# Designing a minibinder against a head-to-tail adaptor

The target was a head-to-tail adaptor, a protein that helps join a phage's head to its tail. Its site consisted mainly of strands and loops, mixing hydrophobic and charged side chains.

Target sequence: MAGNLVELADLNKFNDGDPEFFLRCAEAGVRKYCGWHIAPSERVVDLRCAVGQMGVIMLPSLHVTDVEKVIVEDRELETTEYEWDAAGFINRNTVTWPRRYYWPVYGYPANRPAQVTFTHGYEDVPMDVKAVILELAAKAIELPASAASEVKGGPFQIKFGAGIGLALTSHQVDRLAGYRIQVVG

Starting binder, 69 residues: SPFKVRAESPGQERAKRLVEFYLRILERKGGDVEDFLAALEQLREMLSEYVNLKVVVTDDGRIVVDVFR

The binder's first helix laid Leu18 and Phe21 against target Phe89, while its Arg17 and Arg28 paired with target Asp85 and Glu83. Its second helix rested on target Met54. Each candidate was made from the incumbent, the best design so far, and compared with it. All structures and binding changes were computed, not measured.

## 1. Candidate R28Y+E34Q+Q42I

With R28Y+E34Q+Q42I, the complex was predicted to form less readily. Binder Arg28 had formed a salt bridge with target Glu83, which tyrosine cannot do, and binder Gln42 had rested on target Met54. No reliable pose emerged, so the cause stayed uncertain.

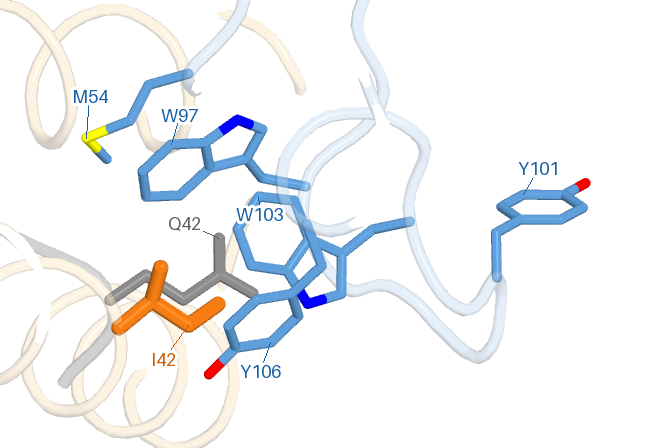
Q42I near target Met54, Trp97 and Trp103, with the old side chain gray, the new one orange and target residues blue. Each close-up shows one of several predicted models, with close polar atoms joined by dashes; the text follows the consensus of the predictions, so the two can differ.

## 2. Candidate G11S

G11S improved predicted binding. Binder Gly11 had only grazed target Ala177 and Gln182, whereas serine made a backbone hydrogen bond to Gln182. Binder Arg24 also gained a salt bridge with target Asp85. A small polar residue seemed to suit this spot, and the candidate became the incumbent.

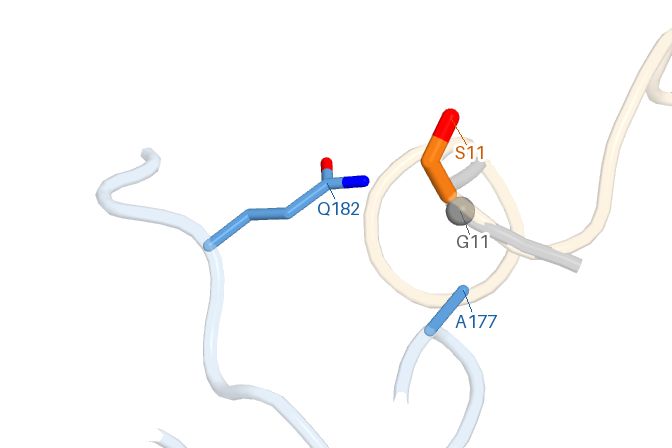
G11S beside target Ala177 and Gln182.

## 3. Candidate S11L+R24K+K29L

For S11L+R24K+K29L, the prediction was a large loss of affinity. Binder Leu11 touched target Ala177 but gave up the bond to Gln182. Binder Leu29 lay against target Tyr102, losing lysine's hydrogen bond to the Asn93 backbone. Binder Lys24 still paired with target Asp85, though Arg17 no longer did. The lost polar contacts probably outweighed the new packing.

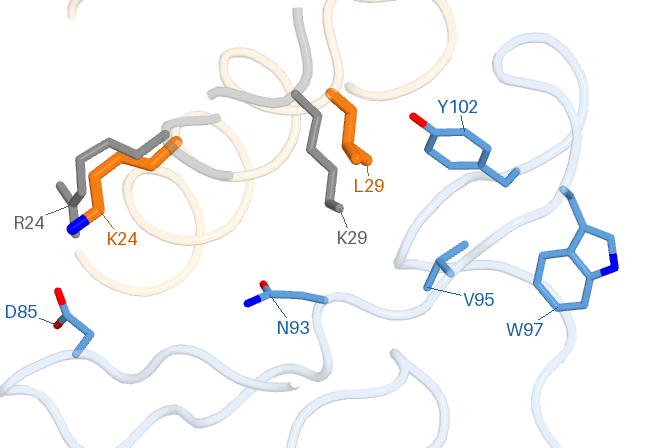
K29L and R24K with target Asp85, Asn93 and Tyr102.

## 4. Candidate R14H+A15L+Q42E

With R14H+A15L+Q42E introduced, predicted affinity fell sharply. Binder Arg14 had packed against target Leu62 and Phe89 and hydrogen-bonded to the backbone of Leu59 and Ala87. Histidine may have been too short to substitute, but the model could not place this binder with confidence.

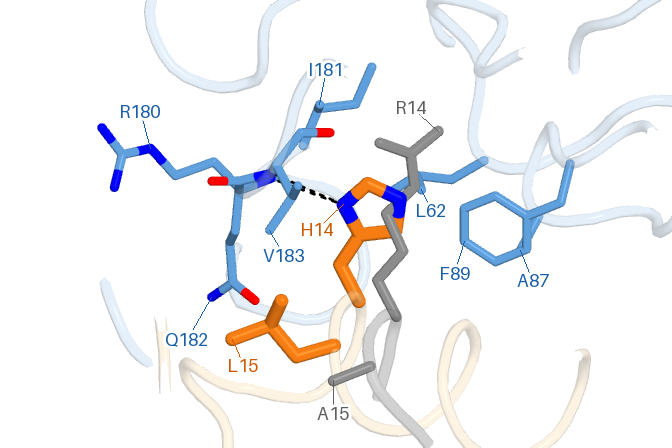
R14H and A15L near target Leu62, Ala87 and Phe89.

## 5. Candidate R14E+Y22R+Q42K

With R14E+Y22R+Q42K, the binder likely ranked far below the incumbent. Binder Arg14, Tyr22 and Gln42 had all touched hydrophobic target residues, the first at Leu62 and Phe89, the others at Met54. Altering the charges there may have been costly, though no dependable pose was available to show it.

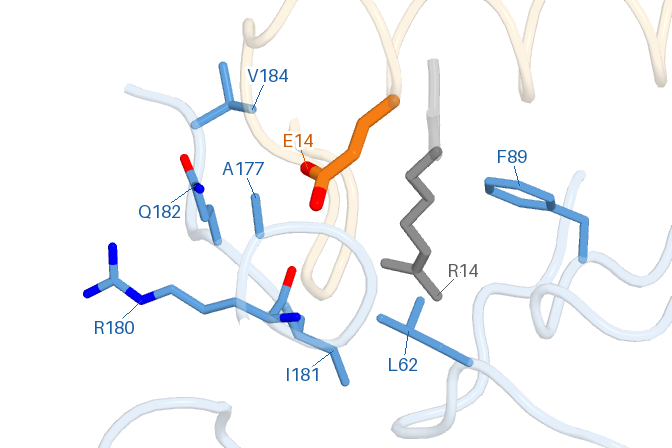
R14E near target Leu62, Phe89 and Ile181.

## 6. Candidate R14K+L18Q+A39V

The R14K+L18Q+A39V binder was predicted to hold the target far more loosely. Lysine kept the charge at binder position 14 but lacked arginine's flat, hydrogen-bonding tip, and glutamine made position 18 polar where leucine had met target Phe89. The pose was too uncertain to test either explanation.

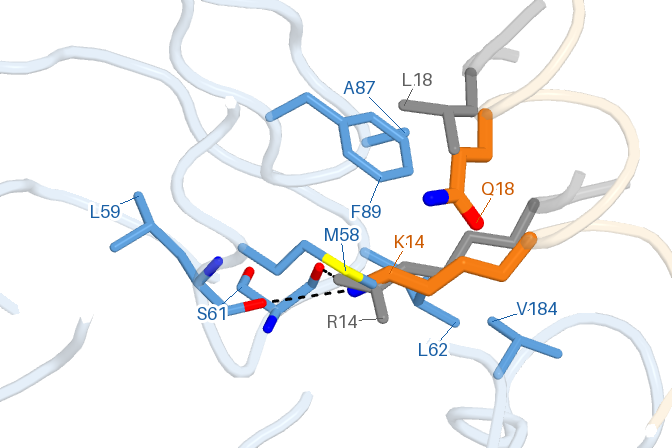
R14K and L18Q near target Met58, Leu62 and Phe89.

## 7. Candidate R14Y+R28K+V55T

With R14Y+R28K+V55T, the modelled complex formed more readily. Binder Tyr14 gave up arginine's hydrogen bonds to the target backbone, but still covered Leu62 and Phe89 and also reached Ile181, Gln182 and Val184. Binder Lys28 kept the salt bridge to target Glu83, while Thr55 made no lasting contact. The ring's wider hydrophobic coverage plausibly helped, and this became the incumbent.

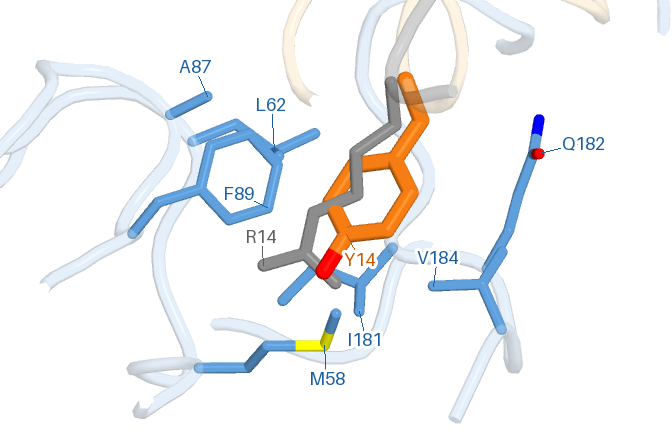
R14Y among target Leu62, Phe89, Ile181, Gln182 and Val184.

## 8. Candidate Y14R+K28R+V56E

Y14R+K28R+V56E worsened predicted binding. Binder Arg14 regained its hydrogen bonds but lost tyrosine's reach to target Ile181, Gln182 and Val184. Binder Arg28 still paired with target Glu83, and binder Glu56 stayed off the interface. This supported a preference for tyrosine at 14 without isolating it.

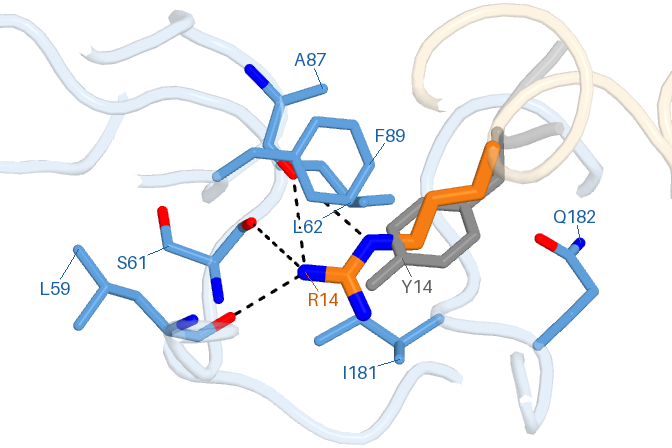
Y14R with target Leu59, Leu62, Ala87 and Phe89.

## 9. Candidate K16A+L26A+Y50V

K16A+L26A+Y50V brought a large predicted loss of affinity. Binder position 26 moved from target Tyr101 and Trp103 to Trp97, and position 50 from target Val183 and Val184 to Gln182. Binder Phe21 also lost target Glu83 and Trp84, suggesting that the smaller side chains let the binder shift. Position 16 had no stable contact either way.

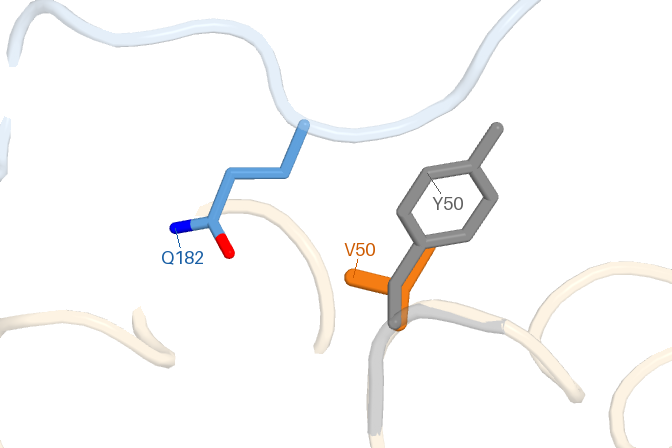
Y50V near target Gln182, with the old binder overlaid on the new pose.

## 10. Candidate L18Y+L26R+E34V

Once L18Y+L26R+E34V was introduced, computed affinity dropped steeply. Binder Tyr18 kept target Met58 and Phe89 and added Met54 and Val56. However, binder Arg26 brought a charge against target Val95 and Trp97 in place of leucine's aromatic partners, and binder Val34 lost the salt bridge to target Arg100. Wider contact at 18 did not ensure a gain.

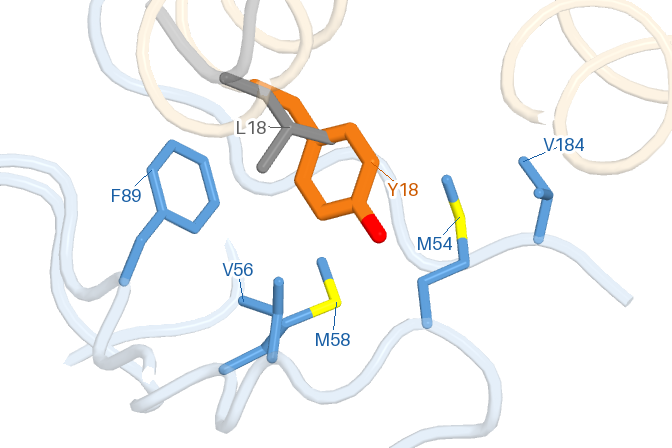
L18Y with target Met54, Val56, Met58 and Phe89.

## 11. Candidate L26F

L26F likely placed the binder far below the incumbent. Phenylalanine met target Trp97 instead of Tyr101 and Trp103, while binder Phe21 and Ile25 both lost contact with target Glu83. As this mutation stood alone, it suggested that hydrophobicity was not enough at 26 and that shape mattered.

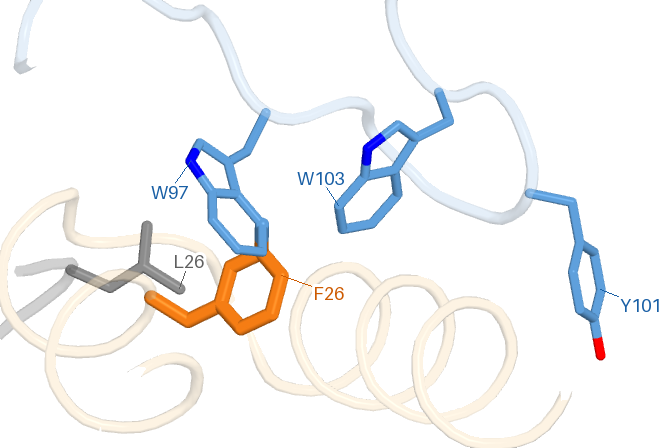
L26F near target Trp97, Tyr101 and Trp103.

## 12. Candidate Y22M+G31A+Y50V

The Y22M+G31A+Y50V binder was expected to bind more tightly and became the incumbent. Binder Met22 lost tyrosine's hydrogen bonds to target Met54 and Asn91 but nestled against Met54, Val56 and Trp97. Binder Ala39 and Gln42 also engaged target Trp97, perhaps because flexible methionine let it settle between the helices. Binder Ala31 made no lasting contact and Val50 only brushed target Val183, though either could have contributed indirectly.

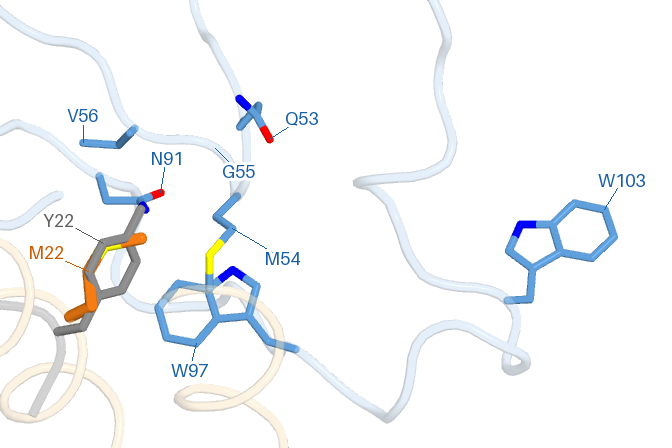
Y22M with target Met54, Val56, Asn91 and Trp97.

## 13. Candidate L26G

With L26G, the complex was predicted to form less readily. Binder Leu26 had rested on target Trp97, which glycine hardly reached, and binder Gln42 lost its hydrogen bond to that residue's backbone. Glycine can also destabilize a helix. Leucine's intermediate size seemed the best fit among those tried.

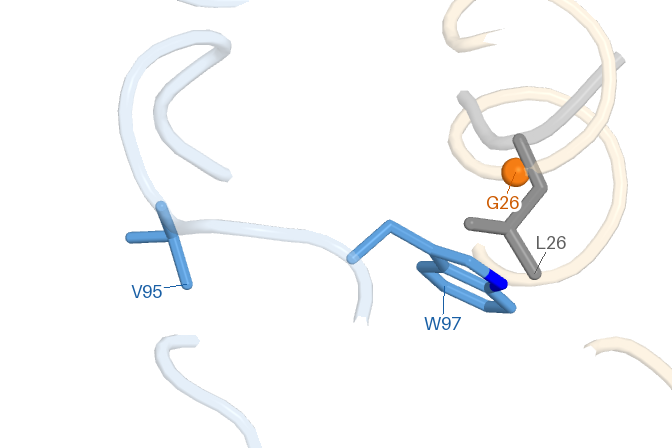
L26G near target Val95 and Trp97.

## 14. Candidate F21Y+K28R+E34S

F21Y+K28R+E34S greatly worsened predicted binding. Binder Tyr21 gained a hydrogen bond to the target Asn91 backbone but lost phenylalanine's packing against Glu83, Trp84 and Ile90, perhaps because the hydroxyl displaced the ring. Binder Arg28 kept its partner, while Ser34 lost the salt bridge to target Arg99. Either loss could have mattered.

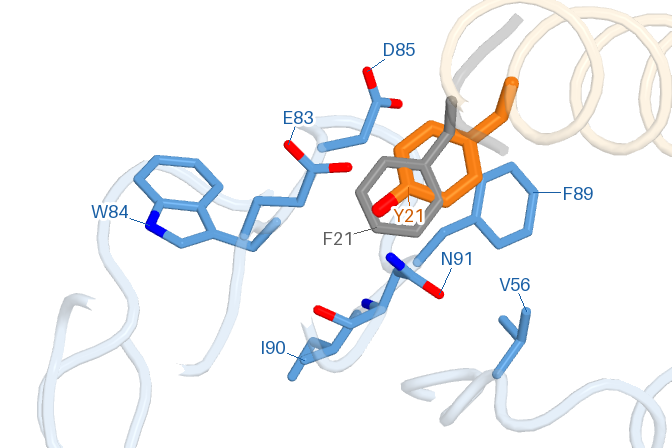
F21Y with target Glu83, Trp84, Phe89, Ile90 and Asn91.

## 15. Candidate P10S+L18I+L43M

For P10S+L18I+L43M, the predicted outcome was much lower affinity. Binder Ser10 gained a hydrogen bond to target Asp174, and Met43 kept contact with target Met54. Binder Ile18 retained target Phe89 but lost Met58, and binder Met22 and Gln42 lost contacts with target Trp97. Isoleucine's branching near the backbone may have disturbed the fit.

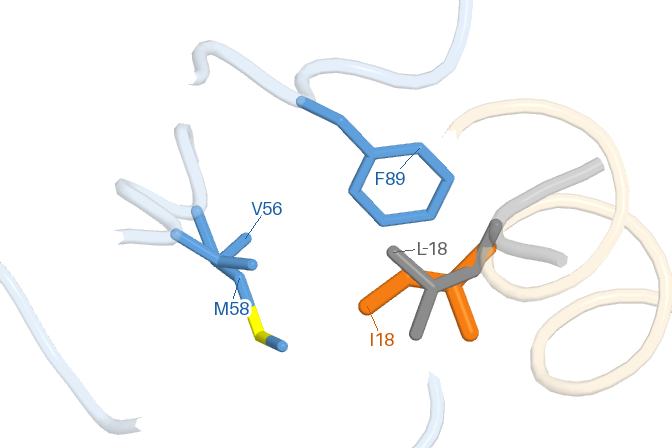
L18I near target Val56, Met58 and Phe89.

## What the predictions favor

Candidate 12 was the best overall, with a confidently modelled interface and far better predicted binding than the start. It carried G11S+R14Y+Y22M+R28K+G31A+Y50V+V55T.

Final sequence: SPFKVRAESPSQEYAKRLVEFMLRILEKKGADVEDFLAALEQLREMLSEVVNLKTVVTDDGRIVVDVFR

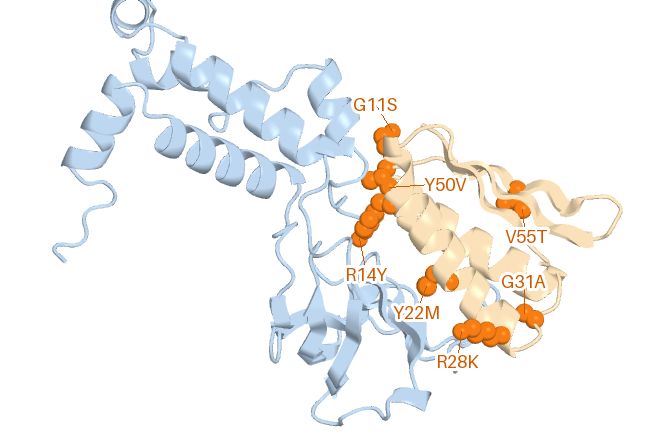
The final complex, with the target pale blue, the binder pale orange and side chains that differ from the start as orange spheres.

The predictions favored a mostly hydrophobic face on the binder's first helix. Tyr14, Leu18 and Phe21 surrounded target Phe89, while flexible Met22, Ile25 and medium-sized Leu26 met target Trp97. The second helix added Gln42, Leu43 and Met46 against target Met54.

Polar contacts framed this core. The favored binder had a small serine at 11 by target Gln182, positive side chains at 17, 24 and 28 facing target Asp85 and Glu83, and Lys29 bonding to the target backbone. Its glutamates at 34, 41 and 45 faced target Arg99 and Arg100.

The clearest thing to avoid was replacing binder Leu26 with something much larger or smaller. Replacing binder Leu18, Phe21 or Glu34, or putting histidine, glutamate or lysine at 14, also accompanied predicted losses, though always alongside other mutations. A new hydrogen bond was no guarantee of a predicted gain when packing was lost with it.